Researcher: This site on the ASCH domain-containing protein from Fundicoccus ignavus mixes greasy strand residues with acidic side chains, so a binder has to cover nonpolar surface without stranding charges away from water.

The target sequence is: MADELAHLVLQGKKTGTSSGYELYFLPGETETVPQIGQIDIVLDGREQPVGVIQNIAITVLPFKEVSDEQARKEGEGDLSLDYWRRVHIEFFKPYYAEVNLEFSEETQVLYEEFKVIYPN

The starting nanobody is: EVQLLESGGGEVQPGGSLRLSCAASGFTFSEHTMSWYRQAPGKQREWVSVIVFDWIRDYAESVKGRFTISRDNAKNTLYLQMSSLRAEDTAVYYCTSQEYRALFGRGGTTYWGQGTLVTVKP

Predicted starting complex, target first:
Amino acid sequence: MADELAHLVLQGKKTGTSSGYELYFLPGETETVPQIGQIDIVLDGREQPVGVIQNIAITVLPFKEVSDEQARKEGEGDLSLDYWRRVHIEFFKPYYAEVNLEFSEETQVLYEEFKVIYPN
Amino acid sequence: EVQLLESGGGEVQPGGSLRLSCAASGFTFSEHTMSWYRQAPGKQREWVSVIVFDWIRDYAESVKGRFTISRDNAKNTLYLQMSSLRAEDTAVYYCTSQEYRALFGRGGTTYWGQGTLVTVKP
Repeated sequence: MADELAHLVLQGKKTGTSSGYELYFLPGETETVPQIGQIDIVLDGREQPVGVIQNIAITVLPFKEVSDEQARKEGEGDLSLDYWRRVHIEFFKPYYAEVNLEFSEETQVLYEEFKVIYPN
Repeated sequence: EVQLLESGGGEVQPGGSLRLSCAASGFTFSEHTMSWYRQAPGKQREWVSVIVFDWIRDYAESVKGRFTISRDNAKNTLYLQMSSLRAEDTAVYYCTSQEYRALFGRGGTTYWGQGTLVTVKP
């Protein structure tokens, strides 16, 4: 899975990613909310650095408002919003439950759009 | 305690050069991605340059060809060599340090220095 996602990023097929906005504000959380210009290192399934990406746009919006285009930019499955929604509900629900939060259609998603700056 | 201390700012004439330094301590320097940001008066802070490992470098389009980022892992120091300076380069320049963030991002902290002022005279 990690190797497949890294490959999608490096091929330019995946240029967007979503995370739970509320999770950045949990007690004890030290991770900084992502911002434009922020750099991330793409790791493969062996935790080896294979690429570098940079955020070019950031949007916070309710889960229900994620668009077809945003789903397509995540580069997964058949690129459809229906697929994106199903996979992300299956992904987010257990994460939110573990921290005593409810994941719903109203849940704020942090959507990051990025470009690959290495390999270039 | 993580510390990032910028230095080397000052006043310079258009077309001049400055070298900024950022002394880092409190973390394993070679394991962090280092960046420069800047904030001009009345504007939002903007990314300027990044160095990942010792060789992956990138620059904002507005400074490309004029600025060079580098690091010395033995001295725990990040540098920004600025040349052909213009009035629009006037800003407070900030050093930043990022821990690795895996794809789908957890556990990364970004640290910020206090900044050093660069003024390019009109």

How do they meet?

Modeller: All structures and outcomes here are computed predictions, with no binding measurements behind them. Numbering runs sequentially along each chain, without an antibody scheme. The binder's T33 and V50 cover target I39, while its CDR2 lies against target I41, V52, I117 and Y118. In CDR3, R101 forms salt bridges with target E31, D40 and E112.

Researcher: Would I56Y+Q98I be expected to make this nanobody worse or better at binding?

Modeller: Worse, so the starting design remains the parent, our best so far. There, I56 touches target V52 and Y118, and Q98 hydrogen-bonds to the backbone of target I39. Isoleucine's side chain cannot make that bond, but the variant has no reliable pose and neither substitution is isolated.

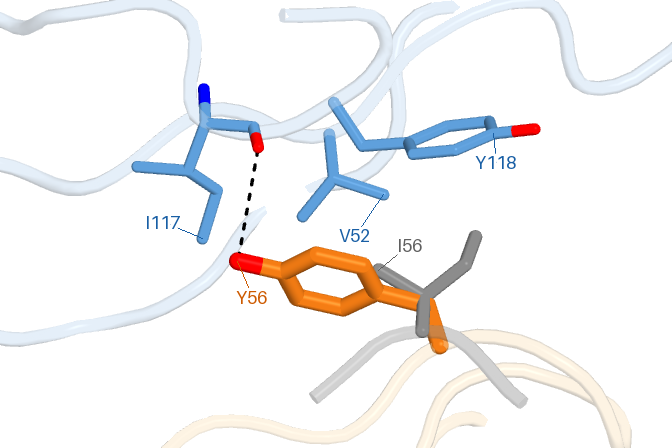
I56Y near target V52, I117 and Y118, with the old side chain gray, the new one orange and target residues blue. Here and below, any dashes link polar atoms that lie close in one sampled model; the text follows the consensus of the predictions, so the two can differ.

Researcher: Is the T28I+Y100I+T109R variant predicted to bind worse than the parent?

Modeller: No, better, and it becomes the parent. R109 keeps threonine's hydrogen bond to the backbone of target T30 and adds packing there. I100 touches target I41 as tyrosine does, and position 28 has no steady contact either way. Arginine's longer reach may help, though the credit belongs to the set.

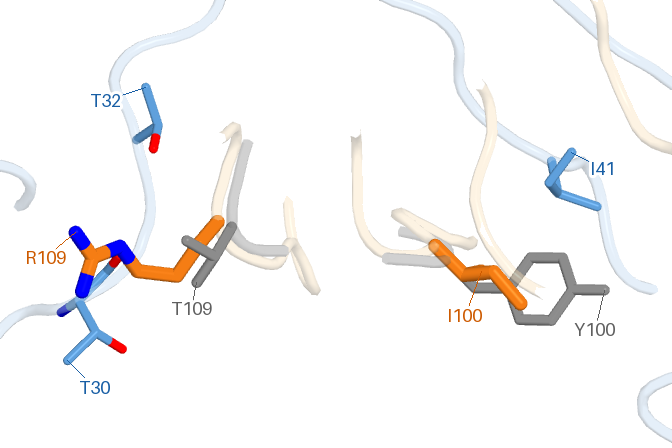
T109R and Y100I with target T30, T32 and I41.

Researcher: Is predicted binding lower or higher after L103F?

Modeller: Essentially the same, so leucine stays. It only grazes target A2, I41 and L43, whereas phenylalanine nestles among target residues including V9, V42, I53 and F114 and pairs its backbone with I41. The contacts don't explain why that brings no gain.

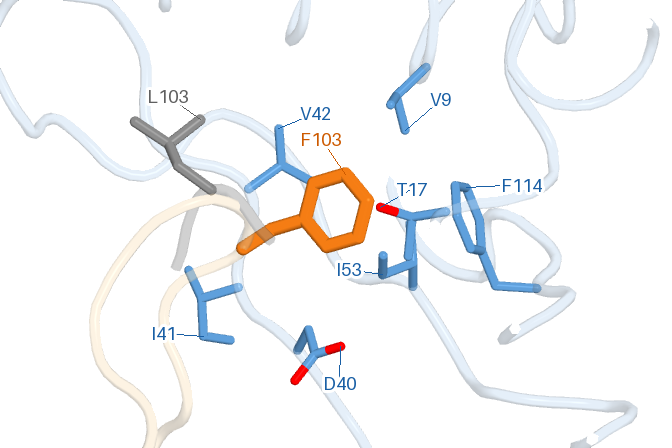
L103F with target V9, I41, V42, I53 and F114.

Researcher: Hypothetically, would W55Y+A102W+G107Q make binding worse or better?

Modeller: Worse in the prediction, so the parent stands. Y55 gives up most of tryptophan's contact with target Y118, while W102, like alanine, touches target L43. Q107 trades a backbone hydrogen bond to target E31 for packing, and neighbouring G108 loses its backbone bond with target T32. The loop may need glycine's flexibility, but any of these substitutions could contribute.

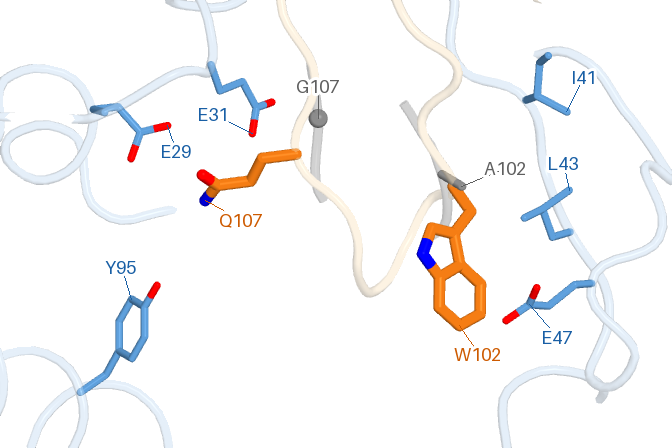
A102W and G107Q with target E29, E31, I41 and L43.

Researcher: Is the A102V variant a worse binder than the parent in the model?

Modeller: No, it is better, and valine is carried forward. Both residues rest on target L43, and valine's extra methyl groups plausibly cover that leucine more fully. The gain comes even though the binder's G107 loses its backbone bond to target E31.

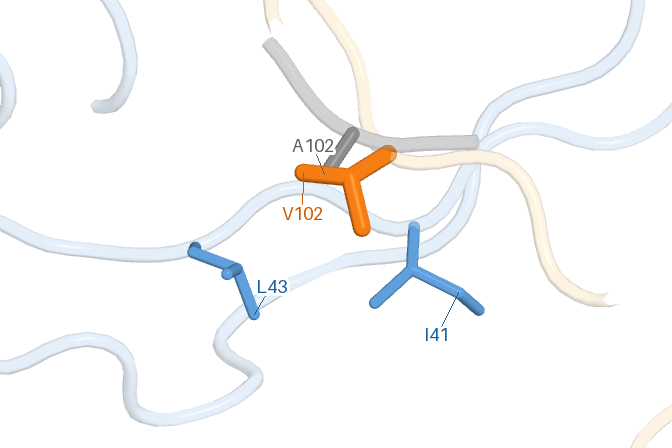
A102V beside target I41 and L43.

Researcher: Does V102Y leave computed binding lower or higher?

Modeller: Neither, it is about the same, and valine stays. Tyrosine reaches target I41 as well as L43, so valine may already supply the useful nonpolar contact.

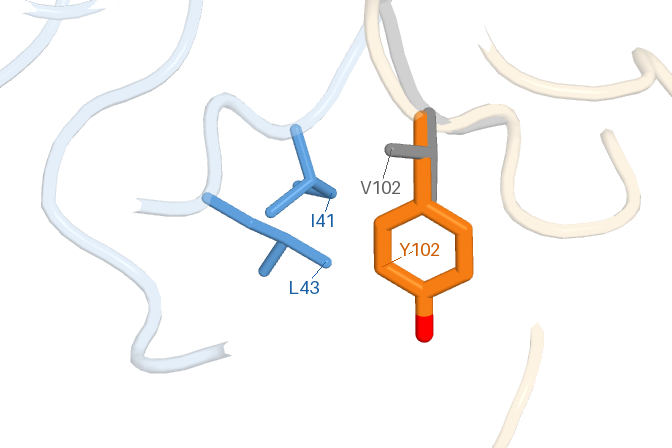
V102Y beside target I41 and L43.

Researcher: Would F104G+G105R worsen or improve predicted binding?

Modeller: Improve it, giving a new parent. F104's packing against target L5 and K14 disappears, but position 105, previously without a steady partner, forms a salt bridge with target E47. L103 now touches target L5, R106 pairs with target E29, and G107 regains its bond to target E31. Together these seem to outweigh R101's lost contact with target P34 and R109's lost bond to target T30.

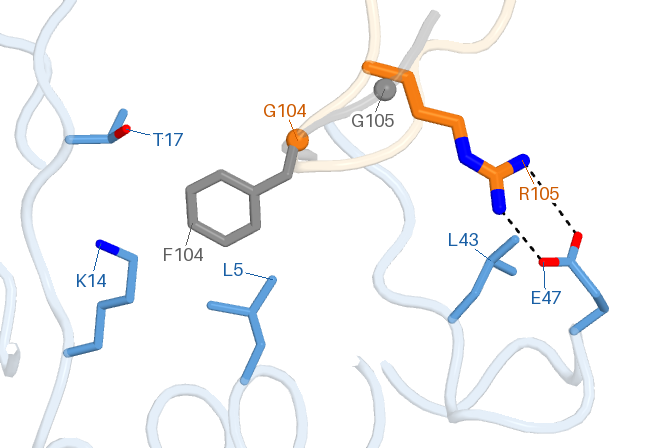
F104G and G105R with target L5, K14 and E47.

Researcher: Is the D54E variant expected to bind worse than the parent?

Modeller: No, it is equivalent, so aspartate remains. Neither acid makes lasting contact with the target, which probably leaves the extra methylene with little to do.

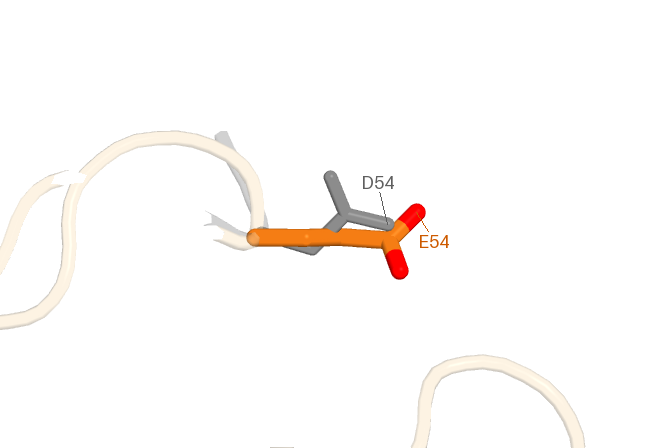
D54E, with no target residue close enough to be drawn.

Researcher: Is modelled binding lower or higher after R109Y?

Modeller: Lower, and arginine is kept. Both lie against target T30, so the contacts don't explain it. One possibility is that a positive charge suits a target loop carrying E29 and E31.

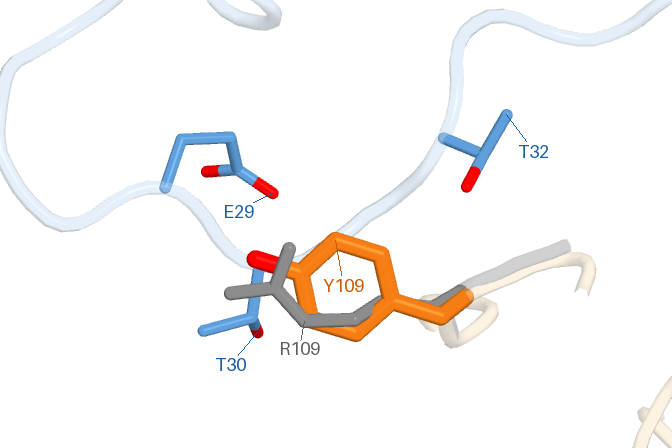
R109Y with target E29, T30 and T32.

Researcher: Would W55T+L103F+R105E make predicted binding worse or better?

Modeller: Neither, and the parent is unchanged. T55 loses the contact with target Y118, and E105 loses the salt bridge with target E47. F103 leaves target L5 but keeps V42 and I53 and adds others, including V9 and F114. That broader packing may offset the losses.

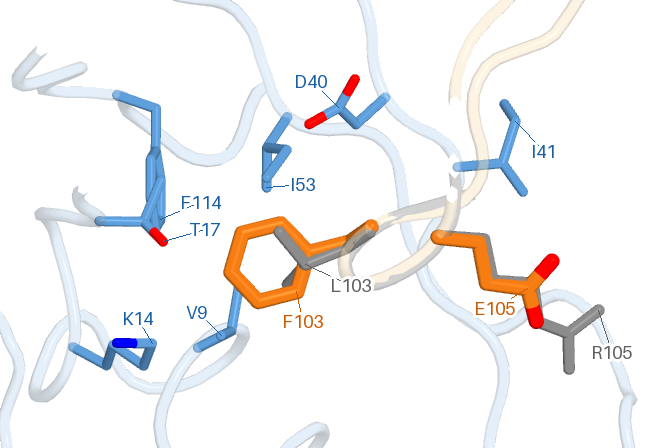
L103F and R105E with target V9, K14, I53 and F114.

Researcher: Does the model make the Q98N variant a worse binder than the parent?

Modeller: Yes, so glutamine stays. It sits against target Q38, which asparagine hardly reaches. The same amide on a shorter chain seems to fit less well, despite new contacts elsewhere, such as the binder's D58 against target I117.

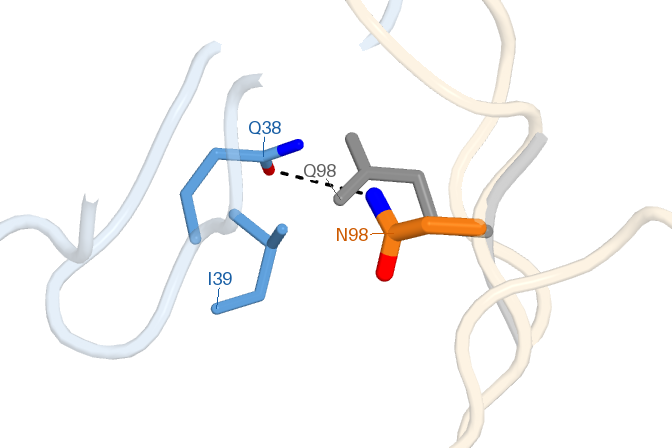
Q98N beside target Q38 and I39.

Researcher: Is predicted affinity lower or higher after I56F+R101M+L103I?

Modeller: Far lower, and the variant is dropped. In the parent, I56 covers target I117 and Y118, R101 pairs with target E31, D40 and E112, and L103 contacts target L5, V42 and I53. Neutral methionine cannot form those salt bridges, but with combined substitutions and no trustworthy pose, the cause remains uncertain.

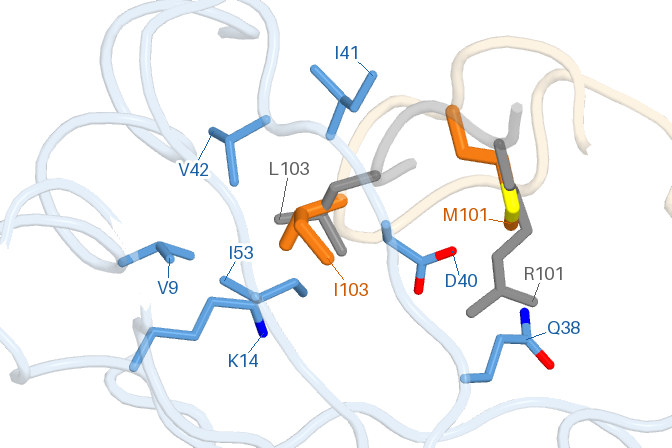
R101M and L103I with target D40, I41, V42 and I53.

Researcher: Hypothetically, would V102N make the nanobody bind worse or better?

Modeller: Far worse, by prediction, so valine remains against target L43. The variant cannot be placed with confidence. Since alanine, valine and tyrosine all manage that contact, I infer that a polar amide is poorly suited to this greasy spot.

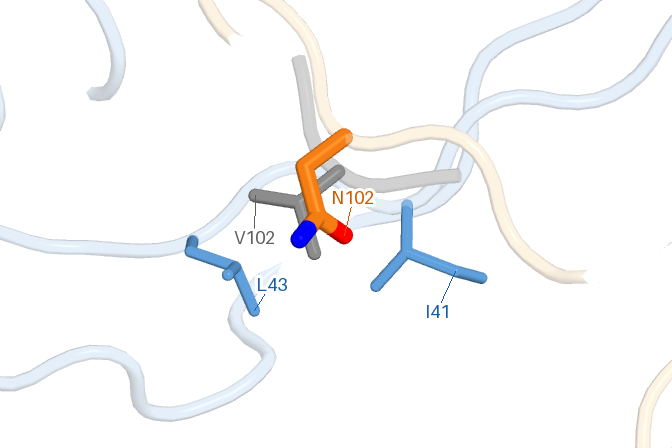
V102N beside target I41 and L43.

Researcher: Is the I56K variant predicted to be a worse binder than the parent?

Modeller: Yes, much worse, and isoleucine stays. Lysine still touches target I117 and adds a hydrogen bond to its backbone, but loses target Y118, while the binder's F53 comes away from target I41. The new bond probably cannot repay the lost packing and the cost of bringing a charge onto nonpolar surface.

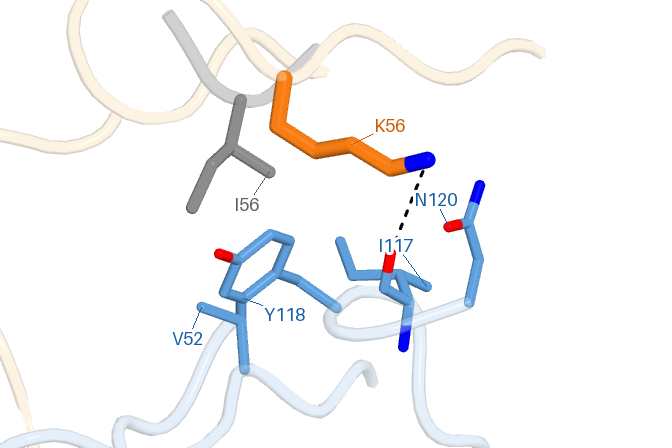
I56K with target V52, I117 and Y118.

Researcher: Is computed binding lower or higher with R101K+V102A+R105E?

Modeller: Lower, so none is adopted. K101 keeps the salt bridge to target D40 but loses E31 and E112, suggesting that its amine cannot span the acids as arginine's broad guanidinium does. A102 still touches target L43, though it reverses an earlier gain, and E105 no longer pairs with target E47. Each may contribute.

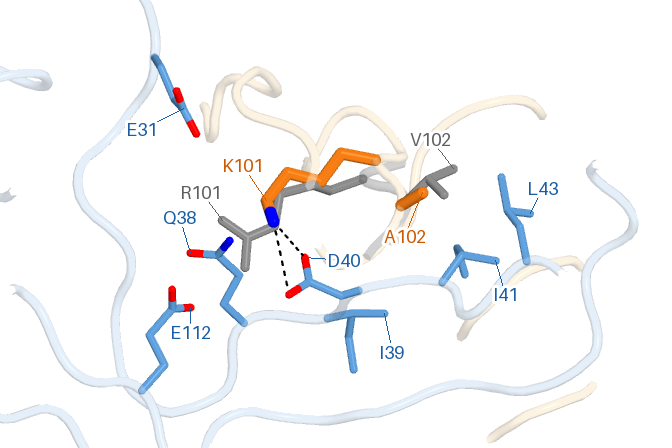
R101K and V102A with target E31, D40, L43 and E112.

Researcher: Would R105N be expected to make binding worse or better?

Modeller: Worse, so arginine is retained. Asparagine finds no steady partner in place of target E47, and the binder's R101 loses its bridge to target E31. R109 recovers its hydrogen bond to target T30, apparently too little to replace the charge pairing.

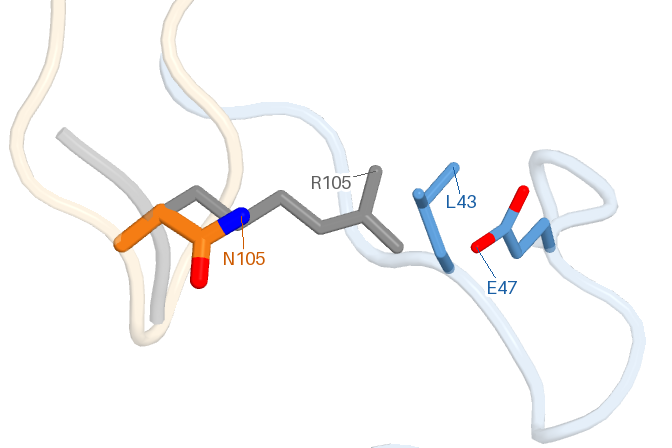
R105N with target L43 and E47.

Researcher: Is the R101H+G108H variant modelled as binding worse than the parent?

Modeller: Yes, far worse, and it is set aside. H101 hydrogen-bonds to target D40, but all of arginine's salt bridges vanish. H108 keeps the backbone bond with target T32 and adds a hydrogen bond and packing with target Q38. A short, mostly neutral histidine among the acids is the likelier cause, although it isn't isolated.

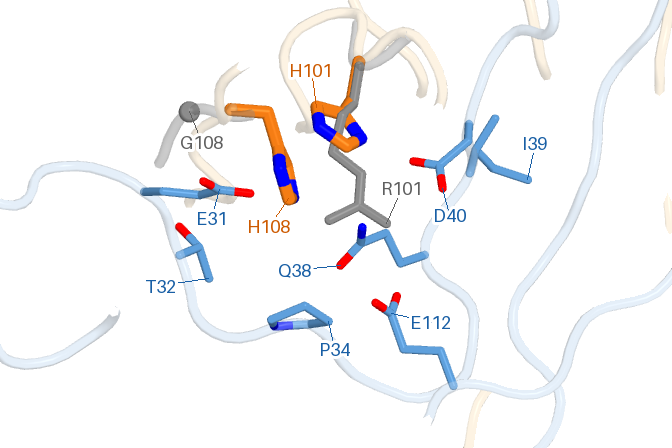
R101H and G108H with target E31, T32, Q38, D40 and E112.

Researcher: Is predicted binding lower or higher after T33I?

Modeller: Higher, and it is carried forward. Both residues touch target I39, but isoleucine replaces a hydroxyl with hydrocarbon, plausibly a better match for that side chain. Elsewhere, the binder's D58 gains contact with target I117 and its F53 leaves target I41.

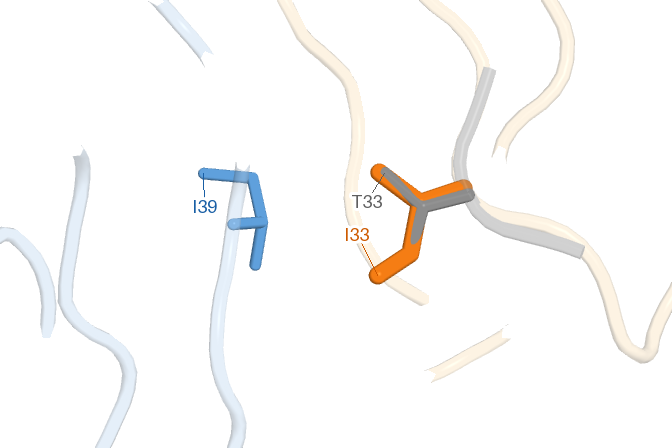
T33I beside target I39.

Researcher: Which design is best overall?

Modeller: The one carrying T28I+T33I+Y100I+A102V+F104G+G105R+T109R. It is predicted to bind far better than the start, with a confidently modelled interface.

Its sequence is: EVQLLESGGGEVQPGGSLRLSCAASGFIFSEHIMSWYRQAPGKQREWVSVIVFDWIRDYAESVKGRFTISRDNAKNTLYLQMSSLRAEDTAVYYCTSQEIRVLGRRGGRTYWGQGTLVTVKP

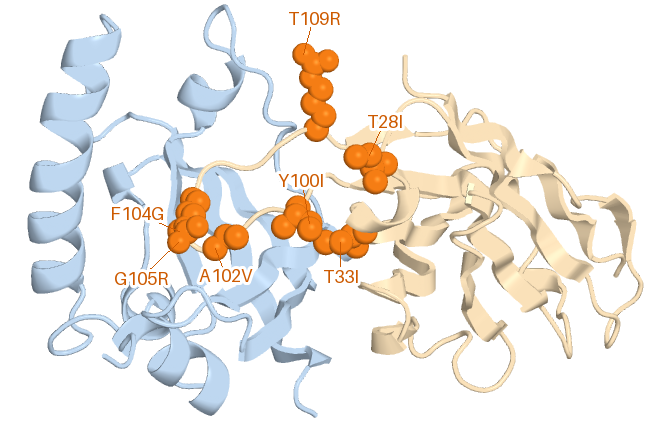
The whole final complex, with the target pale blue, the binder pale orange and side chains that differ from the start as orange spheres.

Researcher: What does this target want from a binder?

Modeller: The predictions favor nonpolar side chains over its strands: isoleucine at 33 against target I39, isoleucine at 56 against target I117 and Y118, and valine or tyrosine at 102 against target L43. Position 103 accepts leucine or phenylalanine, and 98 prefers glutamine's reach to target Q38.

Around the acids they favor arginine: at 101 for target E31, D40 and E112, at 105 for target E47, and at 109 beside target T30. The evidence for 101 comes only from combined substitutions. CDR3's backbone also carries the interface, bonding to target I41 through 101 and 103, and to target E31 and T32 through G107 and G108.

They argue against asparagine at 98, 102 or 105, lysine at 56 and tyrosine at 109, and against assuming that a bigger side chain with more contacts makes a better design.